An exposed tyrosine, set in a loop rich in aromatic and other hydrophobic side chains, is the landmark of this site on DELTA-actitoxin-Afr1c, a pore-forming toxin from sea anemones. Everything said here about binding, structures and outcomes alike, comes from computed predictions rather than measurements.

The target sequence: SAEVAGAIIDGASLTFDVLQTVLKALGDVSRKIAVGIDNEPGMTWTAMNTYFRSGTSDVILPHTVPHSKALLYDGQKNRGPVTTGVVGVIAYAMSDGNTLAVLFSIPFDYNLYSNWWNVKVYKGHRRADQAMYEELYYDFSPFRGDNGWHTKSIGYGLKGRGFMNSSGKAILQIHVNKV

The starting design, a 77-residue minibinder: MTVIEKILKDPELVDKGELISEHPVPSPEHPGVMAAFKDEDGKLKVASAHLDDKGKVIEVYIYDEDANYLKEKKYKQ

The two are predicted to dock like this:
């Protein structure tokens, strides 16, 4: 498979180098993100949507992510007089009937703000929207993008382990597994 | 007009720019507001204001439209 945004790769092949390749393909943009999310808990994921609070993507979410595969995705800051970086929530319906939600947040202003990310399972099918963004950003124990790995239980017998850079050109690599 | 909009239109707080748009910055780190404006030379810029608990401006950072840092102002309490 091609290692590009919008593609599916083997979960074991999701690495920093792959995500750096995705990130570089966006070109010379001051705020950008490459996202990889690895589906290891024996489920099939089906794309629901991405909610962008700010920024955009040049691709659609991979529609189906079989177990032991990883999706690749990207985002970047809108050009022009916009006051935010690249911030949003990815939502995937899981074959158990619940929703996997992933927050990414790269701010415009690094003098006051930092990168943040989160991963959580919501009961039922729930599309990403402003309310979900607010919950993931404020309430559900987000992680700072600090160039380190972090792990937490995300509900329903699952855990998320992820890494996000601290700069305006960042990768976000997440592995979802059974506890 | 929000209290934040009035603060950002103070000539001593913003480079006497013409406000285009603004929004609160939701963050667990700092309350704030960001605004897009056109400076006195017609260039598009961004102001990012850090607010205290009473909504008073503590400091402002100025960027160009590509998010390059340009300058800052800090205010005495």
């Amino acid at each position: 498979s091609a290692e590009v945004a919008g593609a599916i790769i083997d979960g074991a092949s999701l690495t920093f180098d792959v995500l750096q390749t995705v990130l570089k393909a966006l070109g010379d943009v001051s705020r950008k993100i490459a996202v990889g999310i690895d589906n290891e808990p024996g489920m099939t994921w089906t794309a629901m949507n991405t909610y962008f609070r700010s920024g955009t993507s040049d691709v659609i979410l991979p529609h189906t992510v079989p177990h032991s595969k990883a999706l690749l995705y990207d985002g970047q800051k809108n050009r022009g007089p916009v006051t935010t970086g690249v911030v949003g929530v990815i939502a995937y319906a899981m074959s158990d009937g619940n929703t996997l939600a992933v927050l990414f947040s790269i701010p415009f202003d690094y003098n006051l703000y930092s990168n943040w990310w989160n991963v959580k399972v919501y009961k039922g099918h729930r599309r990403a929207d402003q309310a979900m963004y607010e919950e993931l950003y404020y309430d559900f124990s987000p992680f700072r993008g600090d160039n380190g790995w972090h792990t937490k239980s995300i509900g329903y017998g699952l855990k998320g382990r992820g890494f996000m850079n601290s700069s305006g050109k960042a990768i976000l690599q997440i592995h979802v597994n059974k506890v | 007009m929000t209290v934040i909009e009035k603060i950002l239109k103070d000539p001593e707080l913003v480079d006497k720019g013409e406000l285009i748009s603004e929004h609160p910055v939701p963050s667990p780190e700092h309350p704030g507001v960001m605004a897009a404006f056109k400076d006195e030379d017609g260039k598009l810029k961004v102001a990012s204001a850090h607010l205290d608990d009473k909504g008073k401006v503590i400091e402002v950072y100025i960027y160009d439209e590509d998010a390059n840092y340009l300058k800052e102002k800090k205010y005495k309490q």

That tyrosine is the target's Tyr113, with Phe108, Asp109 and Leu112 in the same loop and Pro81 and Thr83 in another. The binder lays four strands across these loops, while its own loop from Pro26 to His30 reaches the target's Trp116, Tyr137, Tyr138 and Arg144. Each mutant is made from the best design so far, called the reference, and is compared with it.

H23R, on the binder's first strand, is predicted to bind far better than the starting design. His23 rests against the target's Thr83 and hydrogen-bonds to it. Arginine keeps a bond to that side chain and also reaches the Thr83 backbone, so its length and extra donor groups probably suit this loop. Elsewhere, binder His30 gains a backbone hydrogen bond to the target's Tyr113, while binder residues 26 to 28 give up some contact with Tyr138 and Trp116. This mutant becomes the reference.

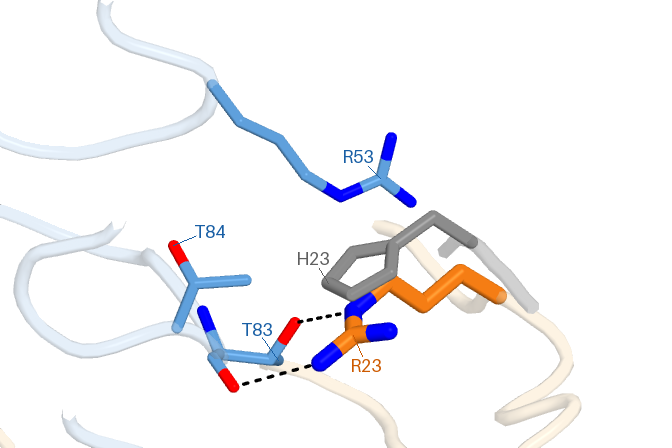
H23R, with the old side chain in gray, the new one in orange, and target residues Arg53, Thr83 and Thr84 in blue. In every panel, a dashed line is a polar contact in that particular model; only those that persist from model to model count as bonds in the text.

H50R, on the third strand, underperforms in silico and is not kept. Histidine and arginine both lie against the target's Leu112, so little changes locally. Binder Glu29 does lose its hydrogen bond to the target's Trp116, which may contribute to the drop.

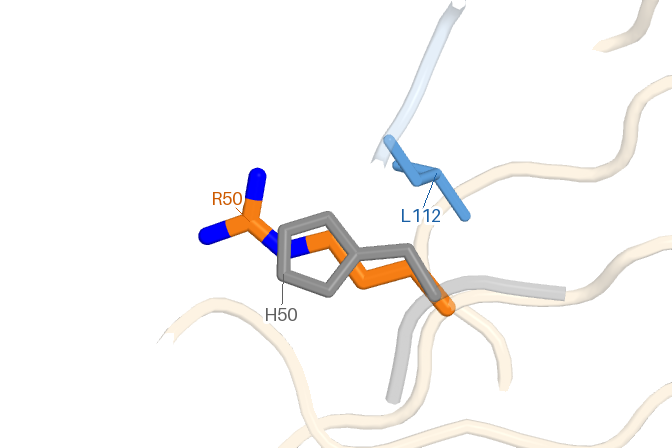
H50R beside the target's Leu112.

With M34K, on the second strand, the design ranks far lower. Met34 sits against the target's Thr83 and Phe108, and the lysine version cannot be placed on the target reliably. Lysine is about as long as methionine, so the likely problem is burying a charge in a largely nonpolar spot.

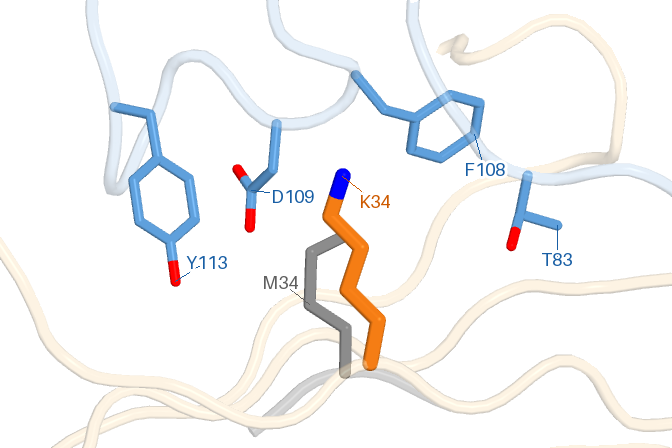
M34K with target residues Thr83, Phe108, Asp109 and Tyr113.

D66S, in the loop after the fourth strand, is computed to be strongly unfavorable. Asp66 hydrogen-bonds to the target's Ser30 through its backbone, and serine does the same. The contacts leave this result unexplained.

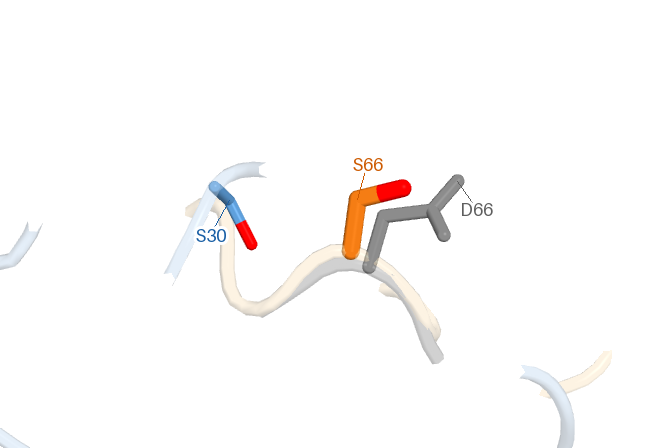
D66S next to the target's Ser30.

The E29N mutant, edited in the loop after the first strand, is expected to be a much weaker binder. Glu29 nestles against the target's Tyr113, Ser114 and Trp116, hydrogen-bonds to Trp116 and to both the side chain and backbone of Ser114, and forms a salt bridge with Arg144. With asparagine, no trustworthy complex emerges. A shorter, neutral side chain cannot make the salt bridge and presumably falls short of the other partners too.

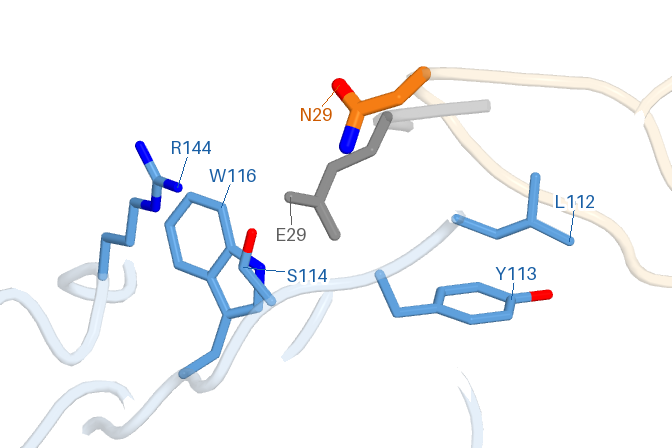
E29N among target residues Tyr113, Ser114, Trp116 and Arg144.

V33S, on the second strand, ranks far below the reference. Neither valine nor serine has a lasting contact with the target, so the interface offers no direct explanation. Valine favors strands and packs well, and the small, polar serine may weaken the fold that presents the neighboring Met34.

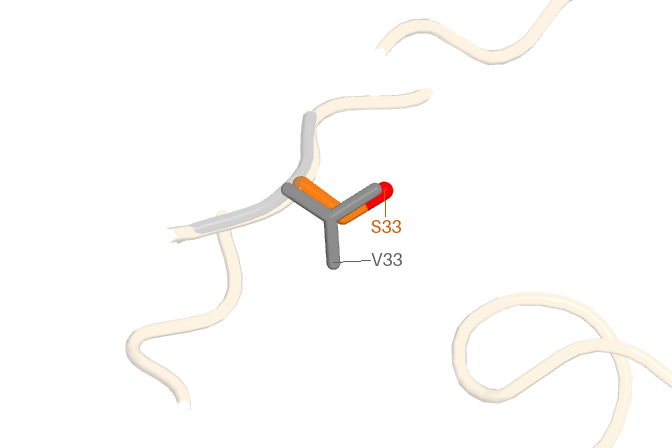
V33S, with no target residue near enough to show.

V46Y, on the third strand, is predicted to bind far worse. In the reference, Val46 fits against the target's Thr83 and Phe108, the same pair that binder Met34 covers. The mutant has no dependable docked arrangement, plausibly because a tyrosine ring is too large for that space.

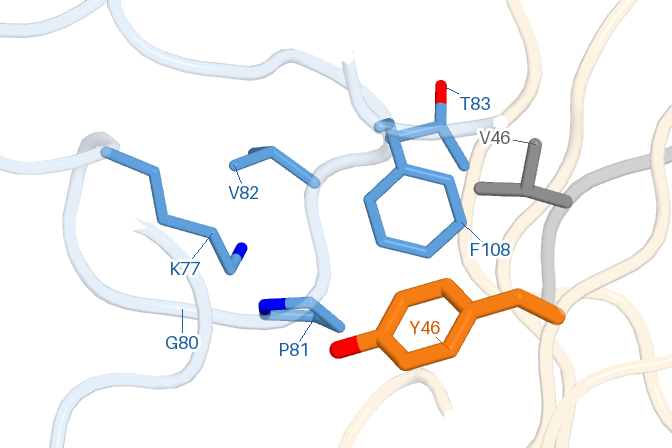
V46Y with the target's Lys77, Pro81, Thr83 and Phe108.

H30K, in the loop after the first strand, underperforms badly in silico. Lysine still touches the target's Leu112 and keeps the backbone bond to Tyr113, but it lacks histidine's hydrogen bond to the Leu112 backbone and its packing against Tyr113. Next door, binder Glu29 loses its own packing against Tyr113 and its bonds to Ser114. The compact histidine ring seems to help hold this loop in place.

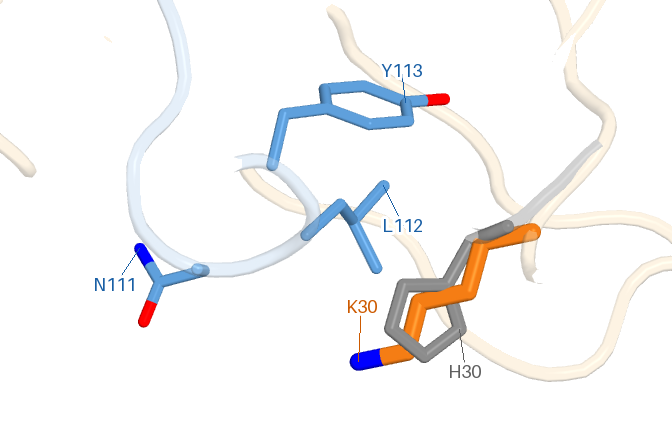
H30K alongside target residues Asn111, Leu112 and Tyr113.

V25N, on the first strand, is computed to be highly unfavorable. Val25 leans on the target's Tyr113, whereas the asparagine mutant finds no convincing position on the target. A polar amide is probably a poor replacement for valine against the ring, and asparagine is also less at home in a strand.

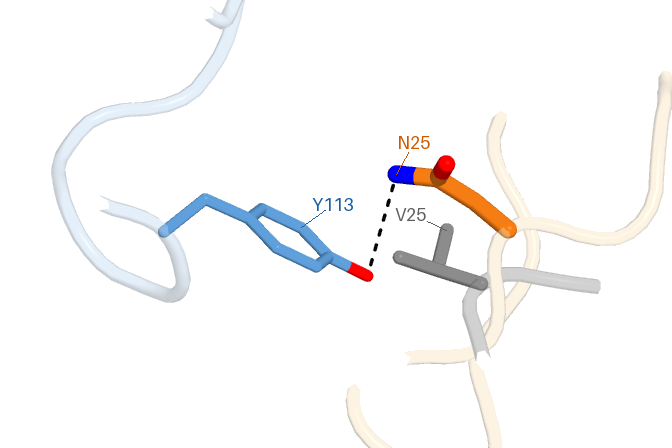
V25N by the target's Tyr113.

R23P sends the design far down the ranking. Arg23 hydrogen-bonds to the side chain and backbone of the target's Thr83, and with proline the binding geometry becomes uncertain. Proline has no donor to offer and may also distort the first strand. The reference still carries only H23R.

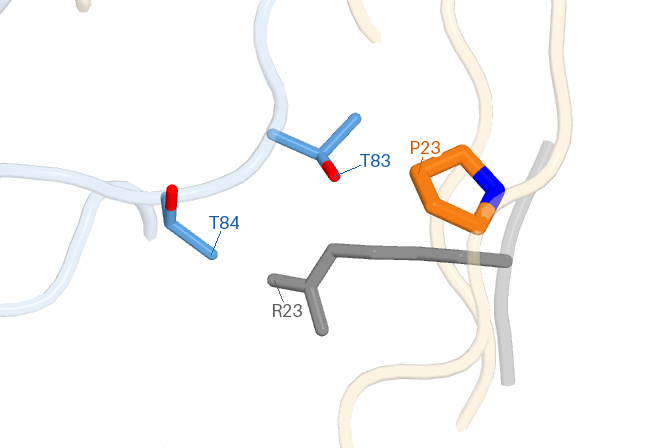
R23P with target residues Thr83 and Thr84.

P28K, in the loop after the first strand, outperforms the reference in silico. Pro28 touches the target's helical residues Tyr137 and Tyr138. Lysine keeps both, adds packing against Trp116 and hydrogen-bonds to the Tyr137 backbone, while binder Ser27 gains a bond to Tyr137. A likely reading is that lysine's methylene groups lie along the aromatic rings while its amine finds a carbonyl. P28K joins H23R in the reference.

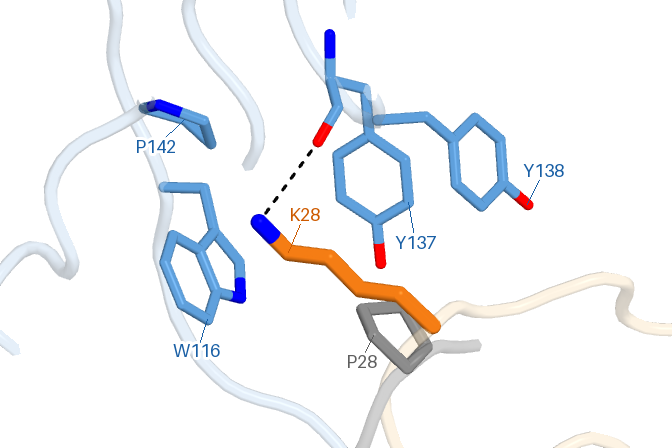
P28K among the target's Trp116, Tyr137, Tyr138 and Pro142.

Together, V25M and H50M give what is expected to be a much weaker binder. The methionines keep the old partners on the target, Tyr113 for position 25 and Leu112 for position 50. However, binder Arg23 loses its bonds to Thr83 and ends up near the target's Arg53, another positive charge, and binder Pro26 loses a backbone bond to Tyr138. The binder may be sitting differently, though neither edit can be singled out as the cause.

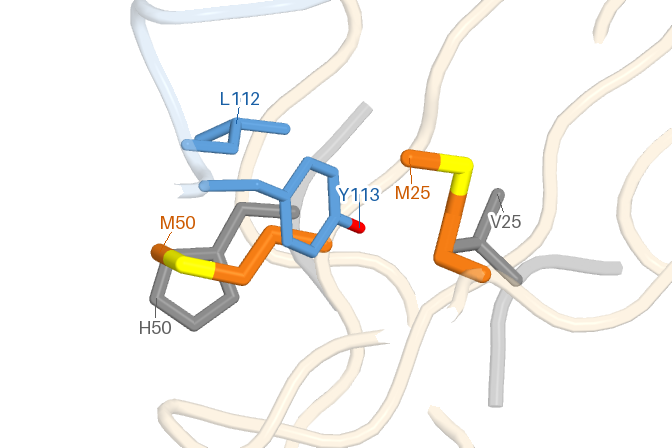
V25M and H50M with target residues Leu112 and Tyr113.

V46E is predicted to bind much worse. Glutamate touches the target's Thr83 and Phe108 as valine does, but binder Arg23 loses its bond to the Thr83 side chain. A carboxylate is probably costly to strip of water beside a phenyl ring. Taken with V46Y, this suggests that position 46 needs something both small and nonpolar.

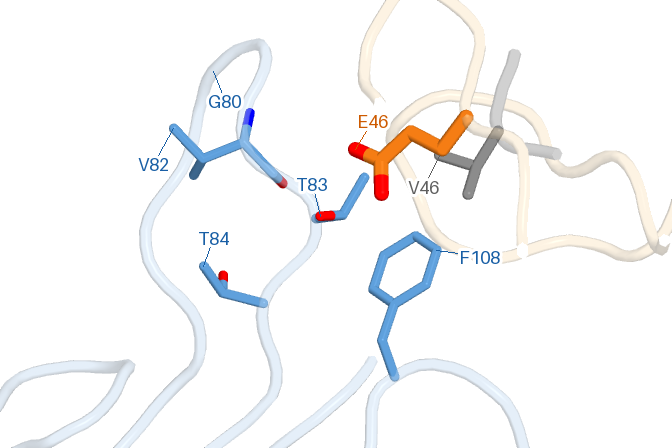
V46E near the target's Val82, Thr83, Thr84 and Phe108.

K38L, on the second strand, ranks about level with the reference. Neither side chain engages the target consistently, which fits a neutral result. Binder Ser27 picks up a backbone bond to the target's Tyr138 without evident benefit, and the edit is not carried forward.

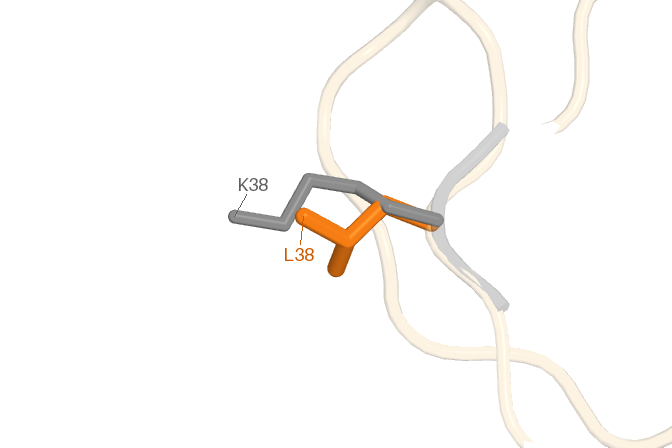
K38L, with no target residue within drawing range.

A36I, also on the second strand, leaves predicted binding essentially unchanged. Alanine touches the target's Pro81, and isoleucine extends the contact to Val82 and Thr83. There appears to be room for a larger hydrophobic group, but filling it brings no clear gain, so Ala36 stays.

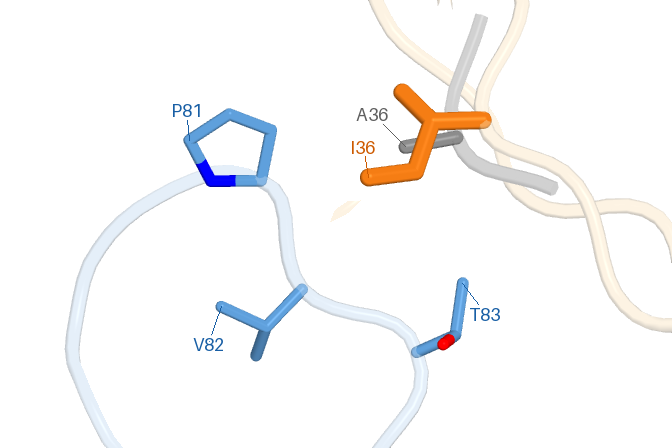
A36I against target residues Pro81, Val82 and Thr83.

The combination of H50I and A67M is computed to be very unfavorable. In the reference, His50 lies against the target's Leu112, while Ala67, in the loop after the fourth strand, touches Phe108 and makes a backbone bond to Arg31. The mutant yields no reliable complex. Methionine might crowd Phe108, or the branched isoleucine might fit poorly at Leu112, but the effects cannot be separated.

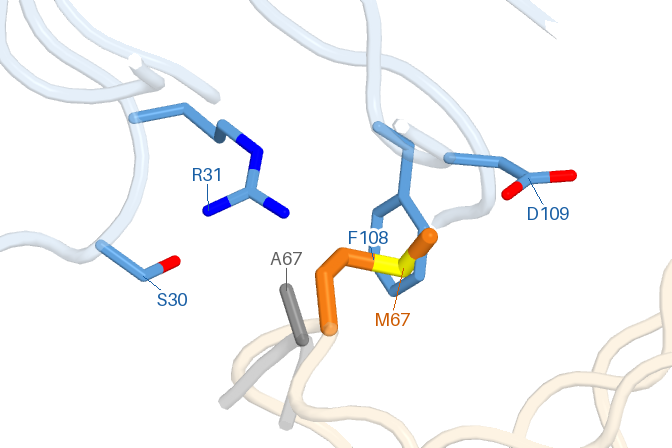
A67M, laid onto the earlier design's pose, with target residues Ser30, Arg31, Phe108 and Asp109.

Pairing L44I with H50R, both on the third strand, gives a mutant that is predicted to bind better, and both edits are kept. Position 44 still meets the target's Pro81 and position 50 still meets Leu112, so the contacts do not explain the gain. Isoleucine's preference for strands may help. H50R alone ranks lower on the earlier reference, but that one lacks Lys28, and L44I is never tried alone, so the credit goes to the pair in this setting.

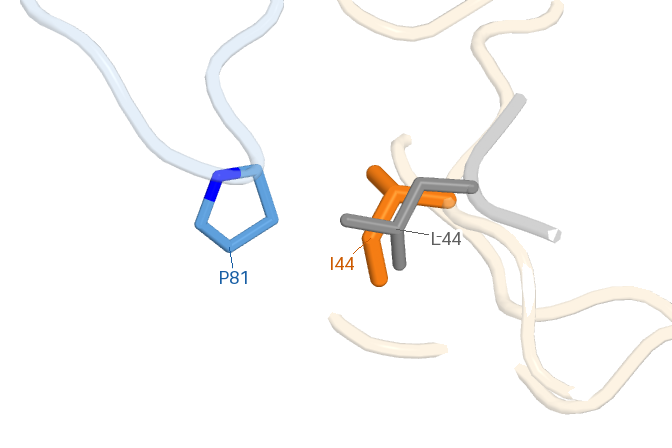
L44I beside the target's Pro81.

The best design overall carries H23R, P28K, L44I and H50R. It ranks far higher than the start, and its interface is predicted with confidence.

Its sequence: MTVIEKILKDPELVDKGELISERPVPSKEHPGVMAAFKDEDGKIKVASARLDDKGKVIEVYIYDEDANYLKEKKYKQ

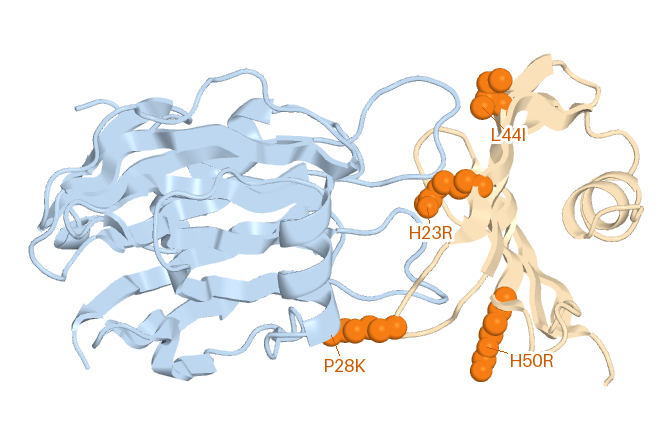
The whole final complex, with the target in pale blue, the binder in pale orange and the side chains that differ from the start as orange spheres.

For this target, the predictions favor a close-fitting hydrophobic sheet surface with polar anchors around it. On the binder, that means Met34 and a small, nonpolar Val46 against the target's Thr83 and Phe108, and Val25 against Tyr113. The anchors are a long hydrogen-bond donor at 23 for Thr83, glutamate at 29 for Ser114, Trp116 and Arg144, and histidine at 30 for the Leu112 backbone. Lysine at 28 is favored over proline along the target's Trp116, Tyr137 and Tyr138. Binder Ser48 and Tyr63 hydrogen-bond to the target's Asp109 in the model, though no mutant tests them, and Arg50 is favored only in the company of Ile44 and Lys28.

The predictions argue against charge at binder positions 34 and 46, a large ring at 46, asparagine at 25 or 29, lysine at 30 and proline at 23. They also favor keeping Val33 and Asp66 over serine, even though neither side chain has an evident partner on the target.